Engineer: The binder covers a largely helical surface of hemoglobin from Pedobacter, where aromatic and aliphatic side chains lie among charged ones.

The target sequence is MNLNLKITLPEDFKILCDLFQVTPEEIINKFINRVSFPFYYSRPDGNERWATLFFLNEISEGNPSVQAELPLHEPFMDALAEVVFKHLDIGNKNVEKAELAGRMVMKKWHKHILAERKK

The starting design, an 81-residue minibinder, is MSLEEKAERAAELIRKGDLSPEEGKRVFEEAAEIVKEFDPQMYRELLEAGEEYAEKGKINPLVAQVYAAGVIRIARLLSKQ

Predicted structure:
Amino acid sequence: MNLNLKITLPEDFKILCDLFQVTPEEIINKFINRVSFPFYYSRPDGNERWATLFFLNEISEGNPSVQAELPLHEPFMDALAEVVFKHLDIGNKNVEKAELAGRMVMKKWHKHILAERKK
Amino acid sequence: MSLEEKAERAAELIRKGDLSPEEGKRVFEEAAEIVKEFDPQMYRELLEAGEEYAEKGKINPLVAQVYAAGVIRIARLLSKQ
């Protein structure tokens, strides 16, 4: 799904993009695509996990509700890891299937939390 | 203690986050060794988390859950080989 966002690009960011010849859109899209638990777990030999960790640290800063809601999230975080690693065993490793399985858990997690918040 | 039992204990301690800075660092190092050969990136992440815990006495609880879930599942995978 595409979404139109209006953001102000800081001068330092524009300069870096010009200096290293990438567009702001390209590098923003790379970051957004890497903020993902399925992506995180499915690539044990990769080096692209920093985006998800950055996201988690930023949403926790100054937000005590993260601790309070953790018990609601924990079963889904466990299930997510379980289904992803199921597809990464030696001899039958399949990153694409691992990501797809993780995305199915993400959808269930999302639906459950939204339902709990409407109670 | 089996590999799975070590991982379950380490994950429990990581989730609780109530250890001293020195004890917590040691637990993160133990978890790192469990995943080292299968997930070299998580190995490095766990070592860094251990250093953060030694310095601050805590880490982000969402990040702790990510590692706890991963460490247990990797240990289970390795135990079936």
């Amino acid at each position: 799904m595409n979404l139109n966002l209006k953001i102000t690009l800081p001068e330092d960011f524009k300069i870096l993009c010009d200096l290293f010849q990438v567009t702001p859109e390209e590098i923003i899209n790379k970051f957004i695509n890497r903020v993902s638990f399925p992506f995180y777990y499915s690539r044990p030999d990769g080096n692209e996990r920093w985006a998800t960790l950055f996201f988690l640290n930023e949403i926790s800063e100054g937000n005590p509700s993260v601790q309070a809601e953790l018990p609601l999230h924990e079963p889904f975080m466990d299930a997510l890891a379980e289904v992803v690693f199921k597809h990464l065993d030696i001899g039958n490793k399949n990153v694409e299937k691992a990501e797809l399985a993780g995305r199915m858990v993400m959808k269930k997690w999302h639906k459950h939390i939204l339902a709990e918040r409407k109670k | 203690m089996s590999l799975e039992e070590k991982a379950e204990r380490a994950a429990e301690l990581i989730r609780k986050g109530d250890l001293s800075p020195e004890e917590g660092k040691r637990v993160f190092e133990e978890a790192a060794e469990i995943v080292k050969e299968f997930d070299p990136q998580m190995y490095r992440e766990l070592l860094e988390a251990g250093e953060e815990y030694a310095e601050k006495g805590k880490i982000n609880p969402l990040v702790a859950q990510v590692y706890a879930a991963g460490v247990i599942r990797i240990a289970r995978l390795l135990s079936k080989q």

Analyst: Every structure and binding change here is a computational prediction, not an observation. The binder's fourth helix lies along that surface, from target Leu56 past Tyr41 to Phe85, while its second and third helices approach target Pro44 and Arg49. Each design is compared with the incumbent, the best so far.

Engineer: What's the predicted binding outcome of changing arginine 73 to asparagine, in the binder's fourth helix?

Analyst: An improvement. Arginine rests against target Ala81, Glu82 and Phe85. Asparagine keeps that packing and adds a hydrogen bond to the backbone of target Asp78, so a short amide seems well matched to this gap. This design becomes the incumbent.

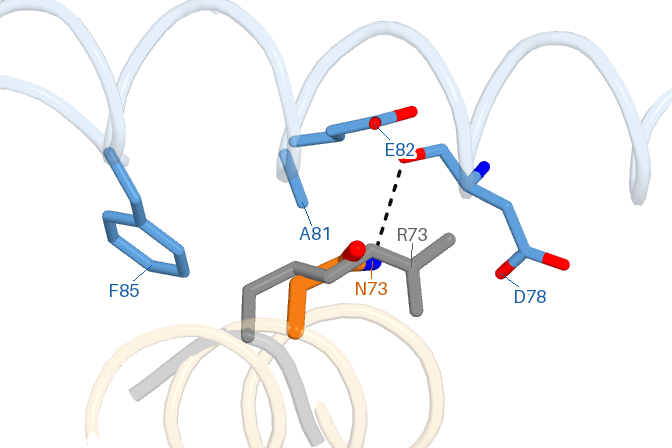
Arginine 73 to asparagine beside target Asp78, Ala81, Glu82 and Phe85, with the old side chain gray, the new one orange and the target's residues blue. Dashes in these pictures mark polar contacts in a single prediction; some don't hold up in repeat predictions, and the text doesn't count them.

Engineer: How does phenylalanine 38 to alanine, in the second helix, affect the computed favourability of binding?

Analyst: It goes down. The ring packs against target Phe85, whereas alanine only grazes target Pro44. Binder Asn73 also loses touch with Phe85, so the cost probably comes from uncovering that aromatic side chain. Phenylalanine stays.

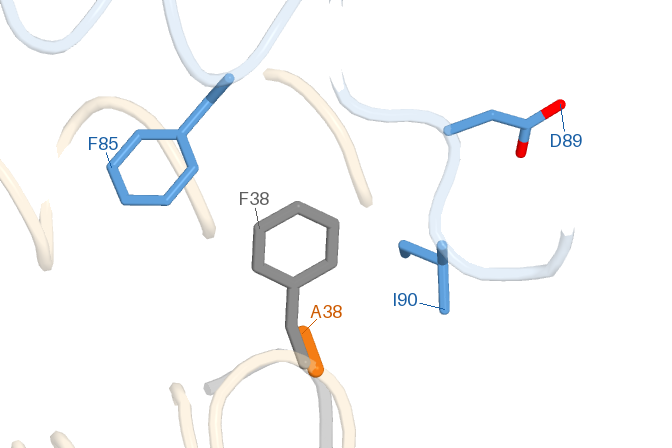
Phenylalanine 38 to alanine, with target Phe85, Asp89 and Ile90.

Engineer: Could glutamate 45 to methionine, in the third helix, weaken the interaction?

Analyst: Yes, it is predicted to. Both side chains lie against target Tyr40, Arg49 and Leu53, but only glutamate hydrogen-bonds to Tyr40. That loss may contribute, and new bonds from binder Gln41 to the target backbone don't rescue the design. We keep glutamate.

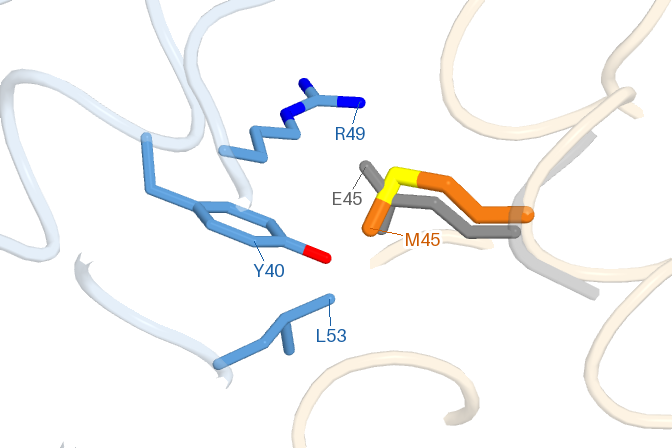
Glutamate 45 to methionine, with target Tyr40, Arg49 and Leu53.

Engineer: What's the expected outcome of glutamine 41 to threonine, in the same helix?

Analyst: No meaningful shift. Both residues contact target Arg49 and share a backbone hydrogen bond with target Pro44. Threonine adds bonds to the backbone of target Pro44 and Gly46, and binder Glu45 gains a salt bridge to Arg49. The contacts don't explain why this brings no gain. The incumbent stands.

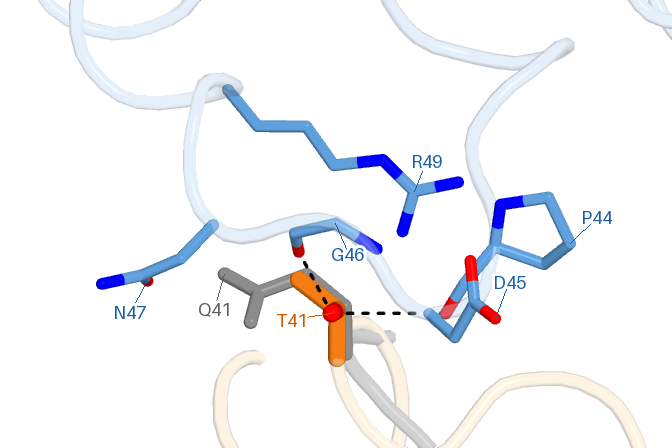
Glutamine 41 to threonine, with target Pro44 through Asn47 and Arg49.

Engineer: How is predicted binding affected by glutamate 45 to leucine together with tyrosine 67 to phenylalanine, in the fourth helix?

Analyst: It is essentially unaffected. Leucine packs on target Arg49 and Leu53 but gives up the bond to target Tyr40, which either ring at binder position 67 only brushes. So that bond isn't indispensable, although we can't tell whether one edit offsets the other. Neither is kept.

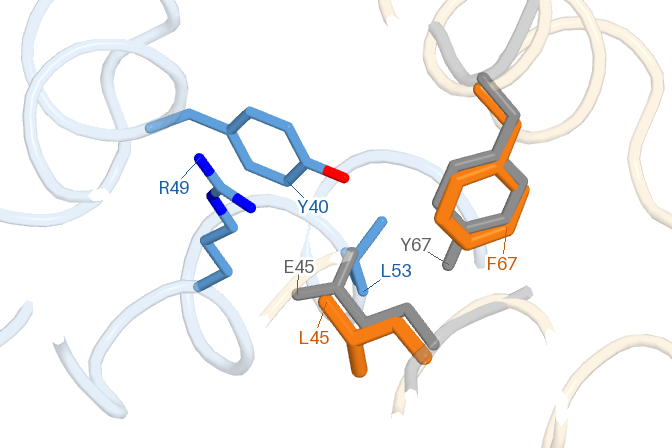
Glutamate 45 to leucine and tyrosine 67 to phenylalanine, with target Tyr40, Arg49 and Leu53.

Engineer: Could glutamine 65 to lysine, in the fourth helix, weaken the interaction?

Analyst: Unlikely; it should stay similar. Lysine keeps glutamine's packing on target Glu74 and Met77 and reaches target Leu70. It swaps a hydrogen bond to target Asp78 for a salt bridge to Glu74, plausibly an even trade. Glutamine remains.

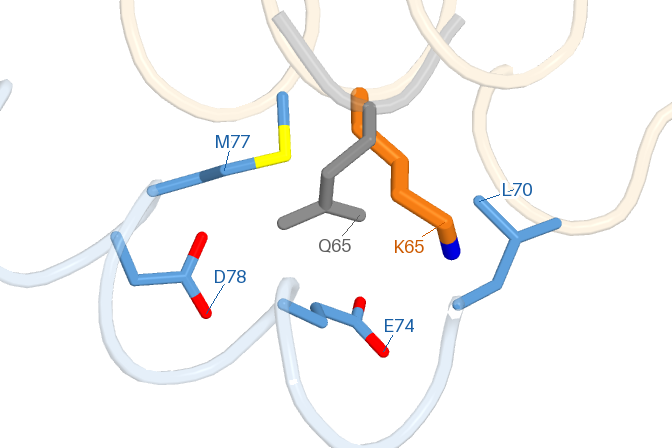
Glutamine 65 to lysine, with target Leu70, Glu74, Met77 and Asp78.

Engineer: What's the modelled outcome of glutamate 45 to arginine?

Analyst: A reduction. Arginine retains only the contact with target Leu53, losing target Tyr40 and Arg49. Placing a positive charge near Arg49 may add repulsion to the lost contacts. Glutamate stays.

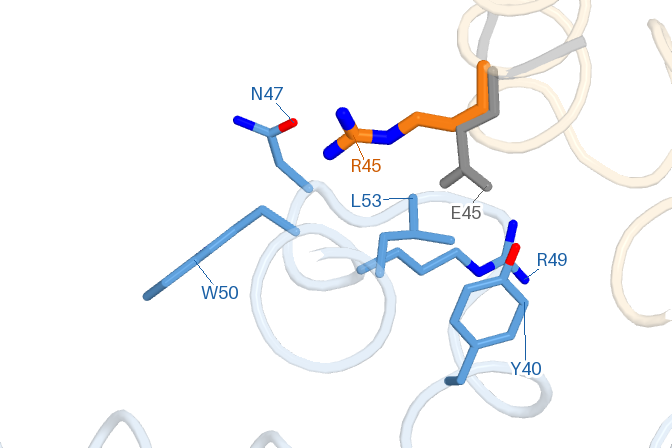
Glutamate 45 to arginine, with target Tyr40, Asn47, Arg49, Trp50 and Leu53.

Engineer: How does glycine 70 to alanine, in the fourth helix, affect the computed favourability?

Analyst: It stays about level. Glycine makes only glancing contact with target Tyr41, Ala81 and Phe85. The added methyl packs against Phe85, but binder Asn73 loses its contact with that ring, so the packing may simply be redistributed. The edit is dropped.

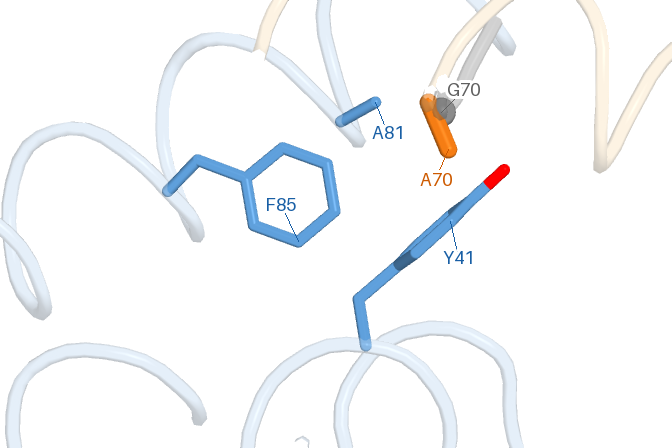
Glycine 70 to alanine, with target Tyr41, Ala81 and Phe85.

Engineer: Could aspartate 39 to asparagine, in the loop after the second helix, weaken the interaction?

Analyst: Yes, the prediction is weaker binding. Packing on target Pro44 survives, but the salt bridge to target Arg49 becomes a hydrogen bond from a neutral amide. The shapes are nearly identical, which suggests that charge matters here, even though binder Glu45 picks up a bridge to Arg49. We keep aspartate.

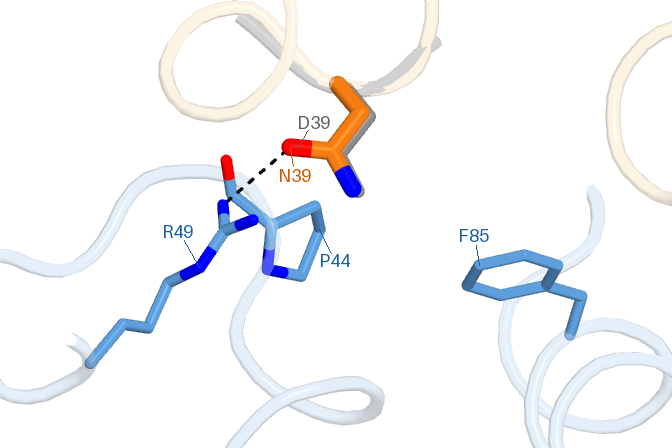
Aspartate 39 to asparagine, with target Pro44, Arg49 and Phe85.

Engineer: What's the predicted outcome of aspartate 39 to threonine combined with asparagine 73 to glutamine?

Analyst: A large reduction. This design can't be placed on the target reliably, so its contacts are unknown. Threonine cannot form aspartate's salt bridge to target Arg49, and the longer glutamine may miss the backbone of target Asp78. Either or both could be responsible, and neither is kept.

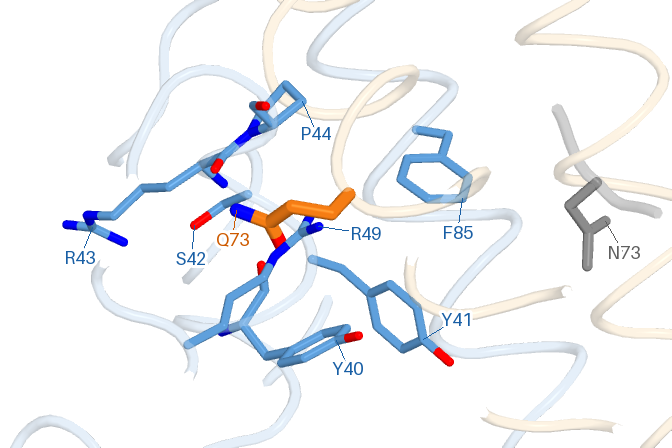
Asparagine 73 to glutamine, with the variant overlaid on the earlier design's pose and target Tyr40 through Pro44, Arg49 and Phe85 drawn.

Engineer: How is computed binding affected by isoleucine 74 to tyrosine, in the fourth helix?

Analyst: It hardly moves. Both residues pack on target Phe85, but with tyrosine present, binder Phe38 loses its contact there. The larger ring perhaps replaces existing packing without adding any. Isoleucine stays.

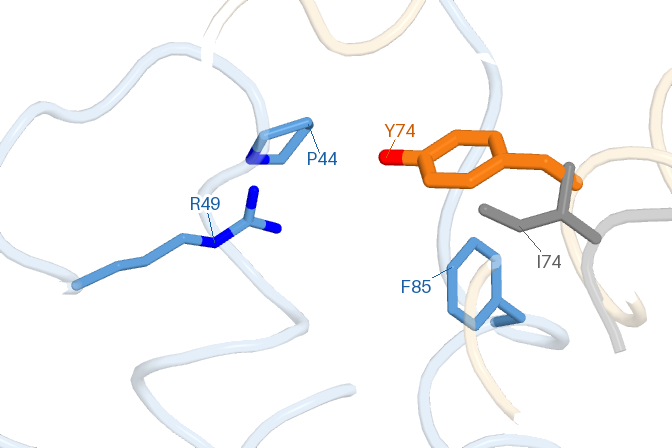
Isoleucine 74 to tyrosine, with target Pro44, Arg49 and Phe85.

Engineer: Could alanine 69 to isoleucine, also in the fourth helix, weaken the interaction?

Analyst: Yes, it likely does in the model. Alanine sits against target Asp78, while isoleucine packs on target Met77. Other contacts shift too, with binder Met42 leaving target Tyr41 and binder Asn73 leaving target Glu82. The branched side chain may be too bulky to let the helix settle as before. Alanine remains.

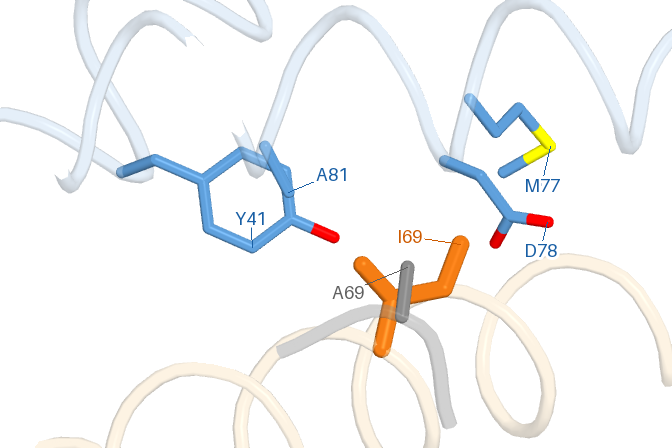
Alanine 69 to isoleucine, with target Tyr41, Met77, Asp78 and Ala81.

Engineer: What's the expected outcome of leucine 77 to histidine, toward the end of that helix?

Analyst: An improvement. Leucine merely packs against target Phe85 and Asp89. Histidine packs on target Phe85 and Lys86, and hydrogen-bonds to Asp89 and the Phe85 backbone. A compact polar ring seems to suit this boundary between hydrophobic and charged surface. This is the new incumbent, carrying Asn73 and His77.

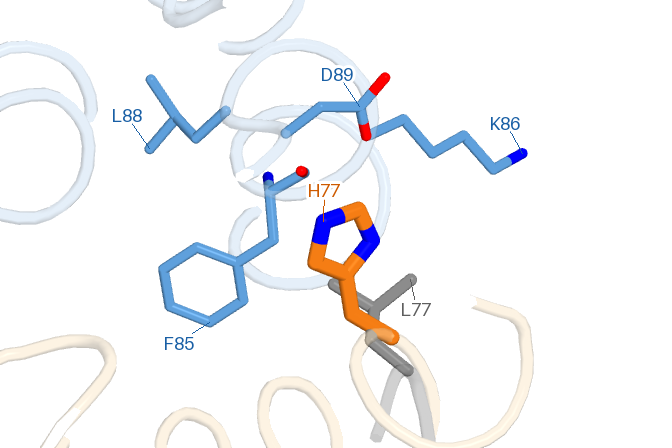
Leucine 77 to histidine, with target Phe85, Lys86, Leu88 and Asp89.

Engineer: How does arginine 15 to alanine, in the first helix, affect the predicted favourability?

Analyst: It is much the same. Although arginine forms a salt bridge with target Asp78 in the starting design, in the incumbent it only skims target Glu74. Alanine makes no lasting contact, so there is apparently little to lose. Arginine is retained.

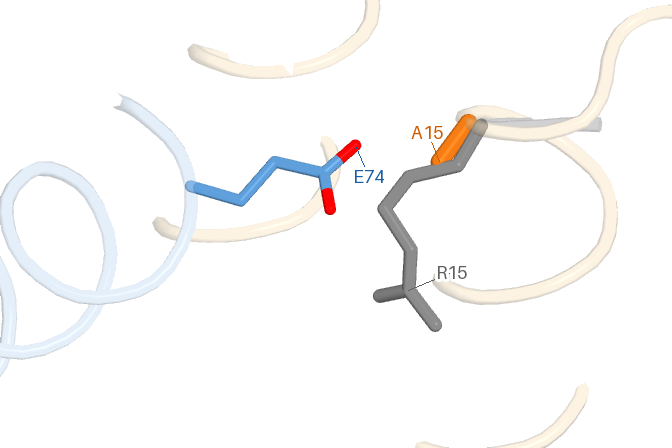
Arginine 15 to alanine, with target Glu74.

Engineer: Could glutamine 65 to leucine plus valine 66 to leucine, both in the fourth helix, weaken the interaction?

Analyst: Unlikely; they are predicted to strengthen it. Binder Leu65 keeps the packing on target Glu74 and Met77 and adds His73. Binder Leu66 keeps valine's contacts with target Phe37, Tyr40 and Tyr41, including a backbone hydrogen bond to Tyr41, and extends to Leu56 and Met77. Binder Arg15 also gains a salt bridge to target Glu74. Fuller hydrophobic burial is a plausible reason, but neither edit can be credited alone. Both join the incumbent.

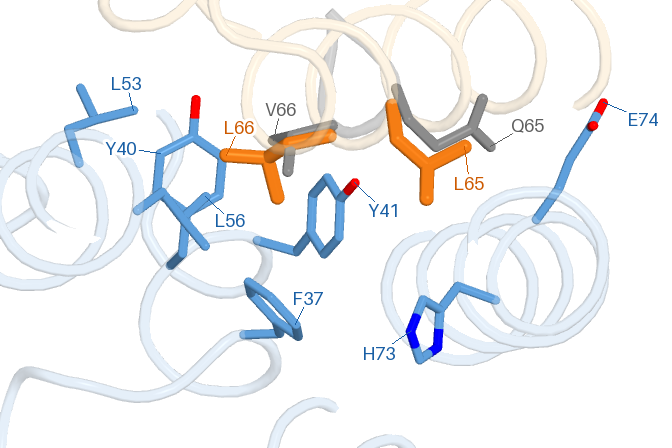
Glutamine 65 to leucine and valine 66 to leucine, with target Phe37, Tyr40, Tyr41, Leu53, Leu56, His73 and Glu74.

Engineer: What's the modelled outcome of leucine 65 to tyrosine along with histidine 77 to tyrosine?

Analyst: A reduction. Binder Tyr65 trades target His73 for Leu70 while staying on Glu74 and Met77. Binder Tyr77 packs on target Ile90, abandoning histidine's contacts with Phe85, Lys86 and Asp89. Those lost hydrogen bonds are a plausible cause, though the two edits can't be separated. The incumbent stands.

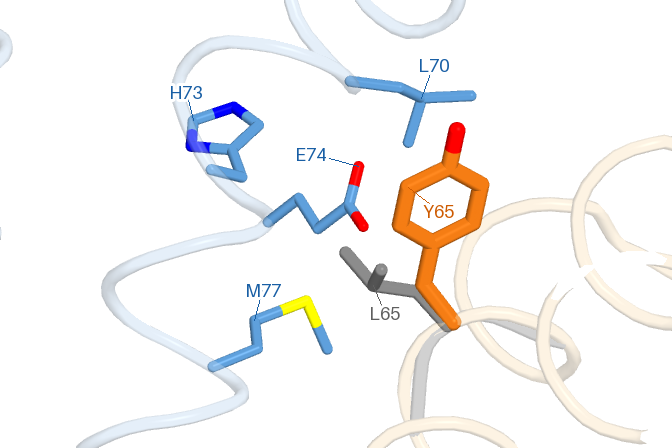
Leucine 65 to tyrosine, with target Leu70, His73, Glu74 and Met77.

Engineer: Which design is best overall?

Analyst: The one carrying glutamine 65 to leucine, valine 66 to leucine, arginine 73 to asparagine and leucine 77 to histidine. It is predicted to bind far better than the start, with a confidently modelled interface.

Its sequence is MSLEEKAERAAELIRKGDLSPEEGKRVFEEAAEIVKEFDPQMYRELLEAGEEYAEKGKINPLVALLYAAGVINIARHLSKQ

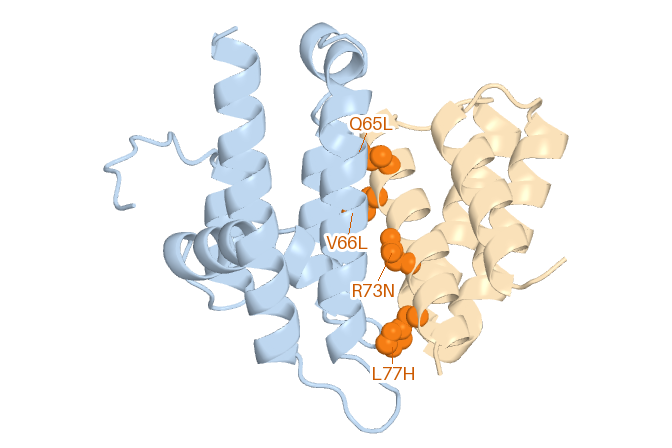
The whole final complex, with the target pale blue, the binder pale orange and the side chains that differ from the start as orange spheres.

Engineer: So what does this target want from a binder?

Analyst: The predictions favor a helix that combines hydrophobic packing with compact hydrogen-bonding side chains. Leucines at binder positions 65 and 66, supported as a pair, cover target Met77, His73 and the aromatic patch of Phe37, Tyr40 and Tyr41. Further along, binder Asn73 bonds to target Asp78, and binder His77 to target Asp89 and the Phe85 backbone. Beside the helix, the predictions favor an aromatic ring at binder 38 against target Phe85, a negative charge at binder 39 facing target Arg49, and keeping binder Glu45 near target Tyr40.

They argue against stripping the ring from binder position 38, neutralising 39, putting methionine or arginine at 45, adding branched bulk at 69, or pairing tyrosines at 65 and 77. Threonine at 39 combined with glutamine at 73 is the clearest thing to avoid. Extra contacts alone, as at binder positions 41 and 70, bring no predicted gain.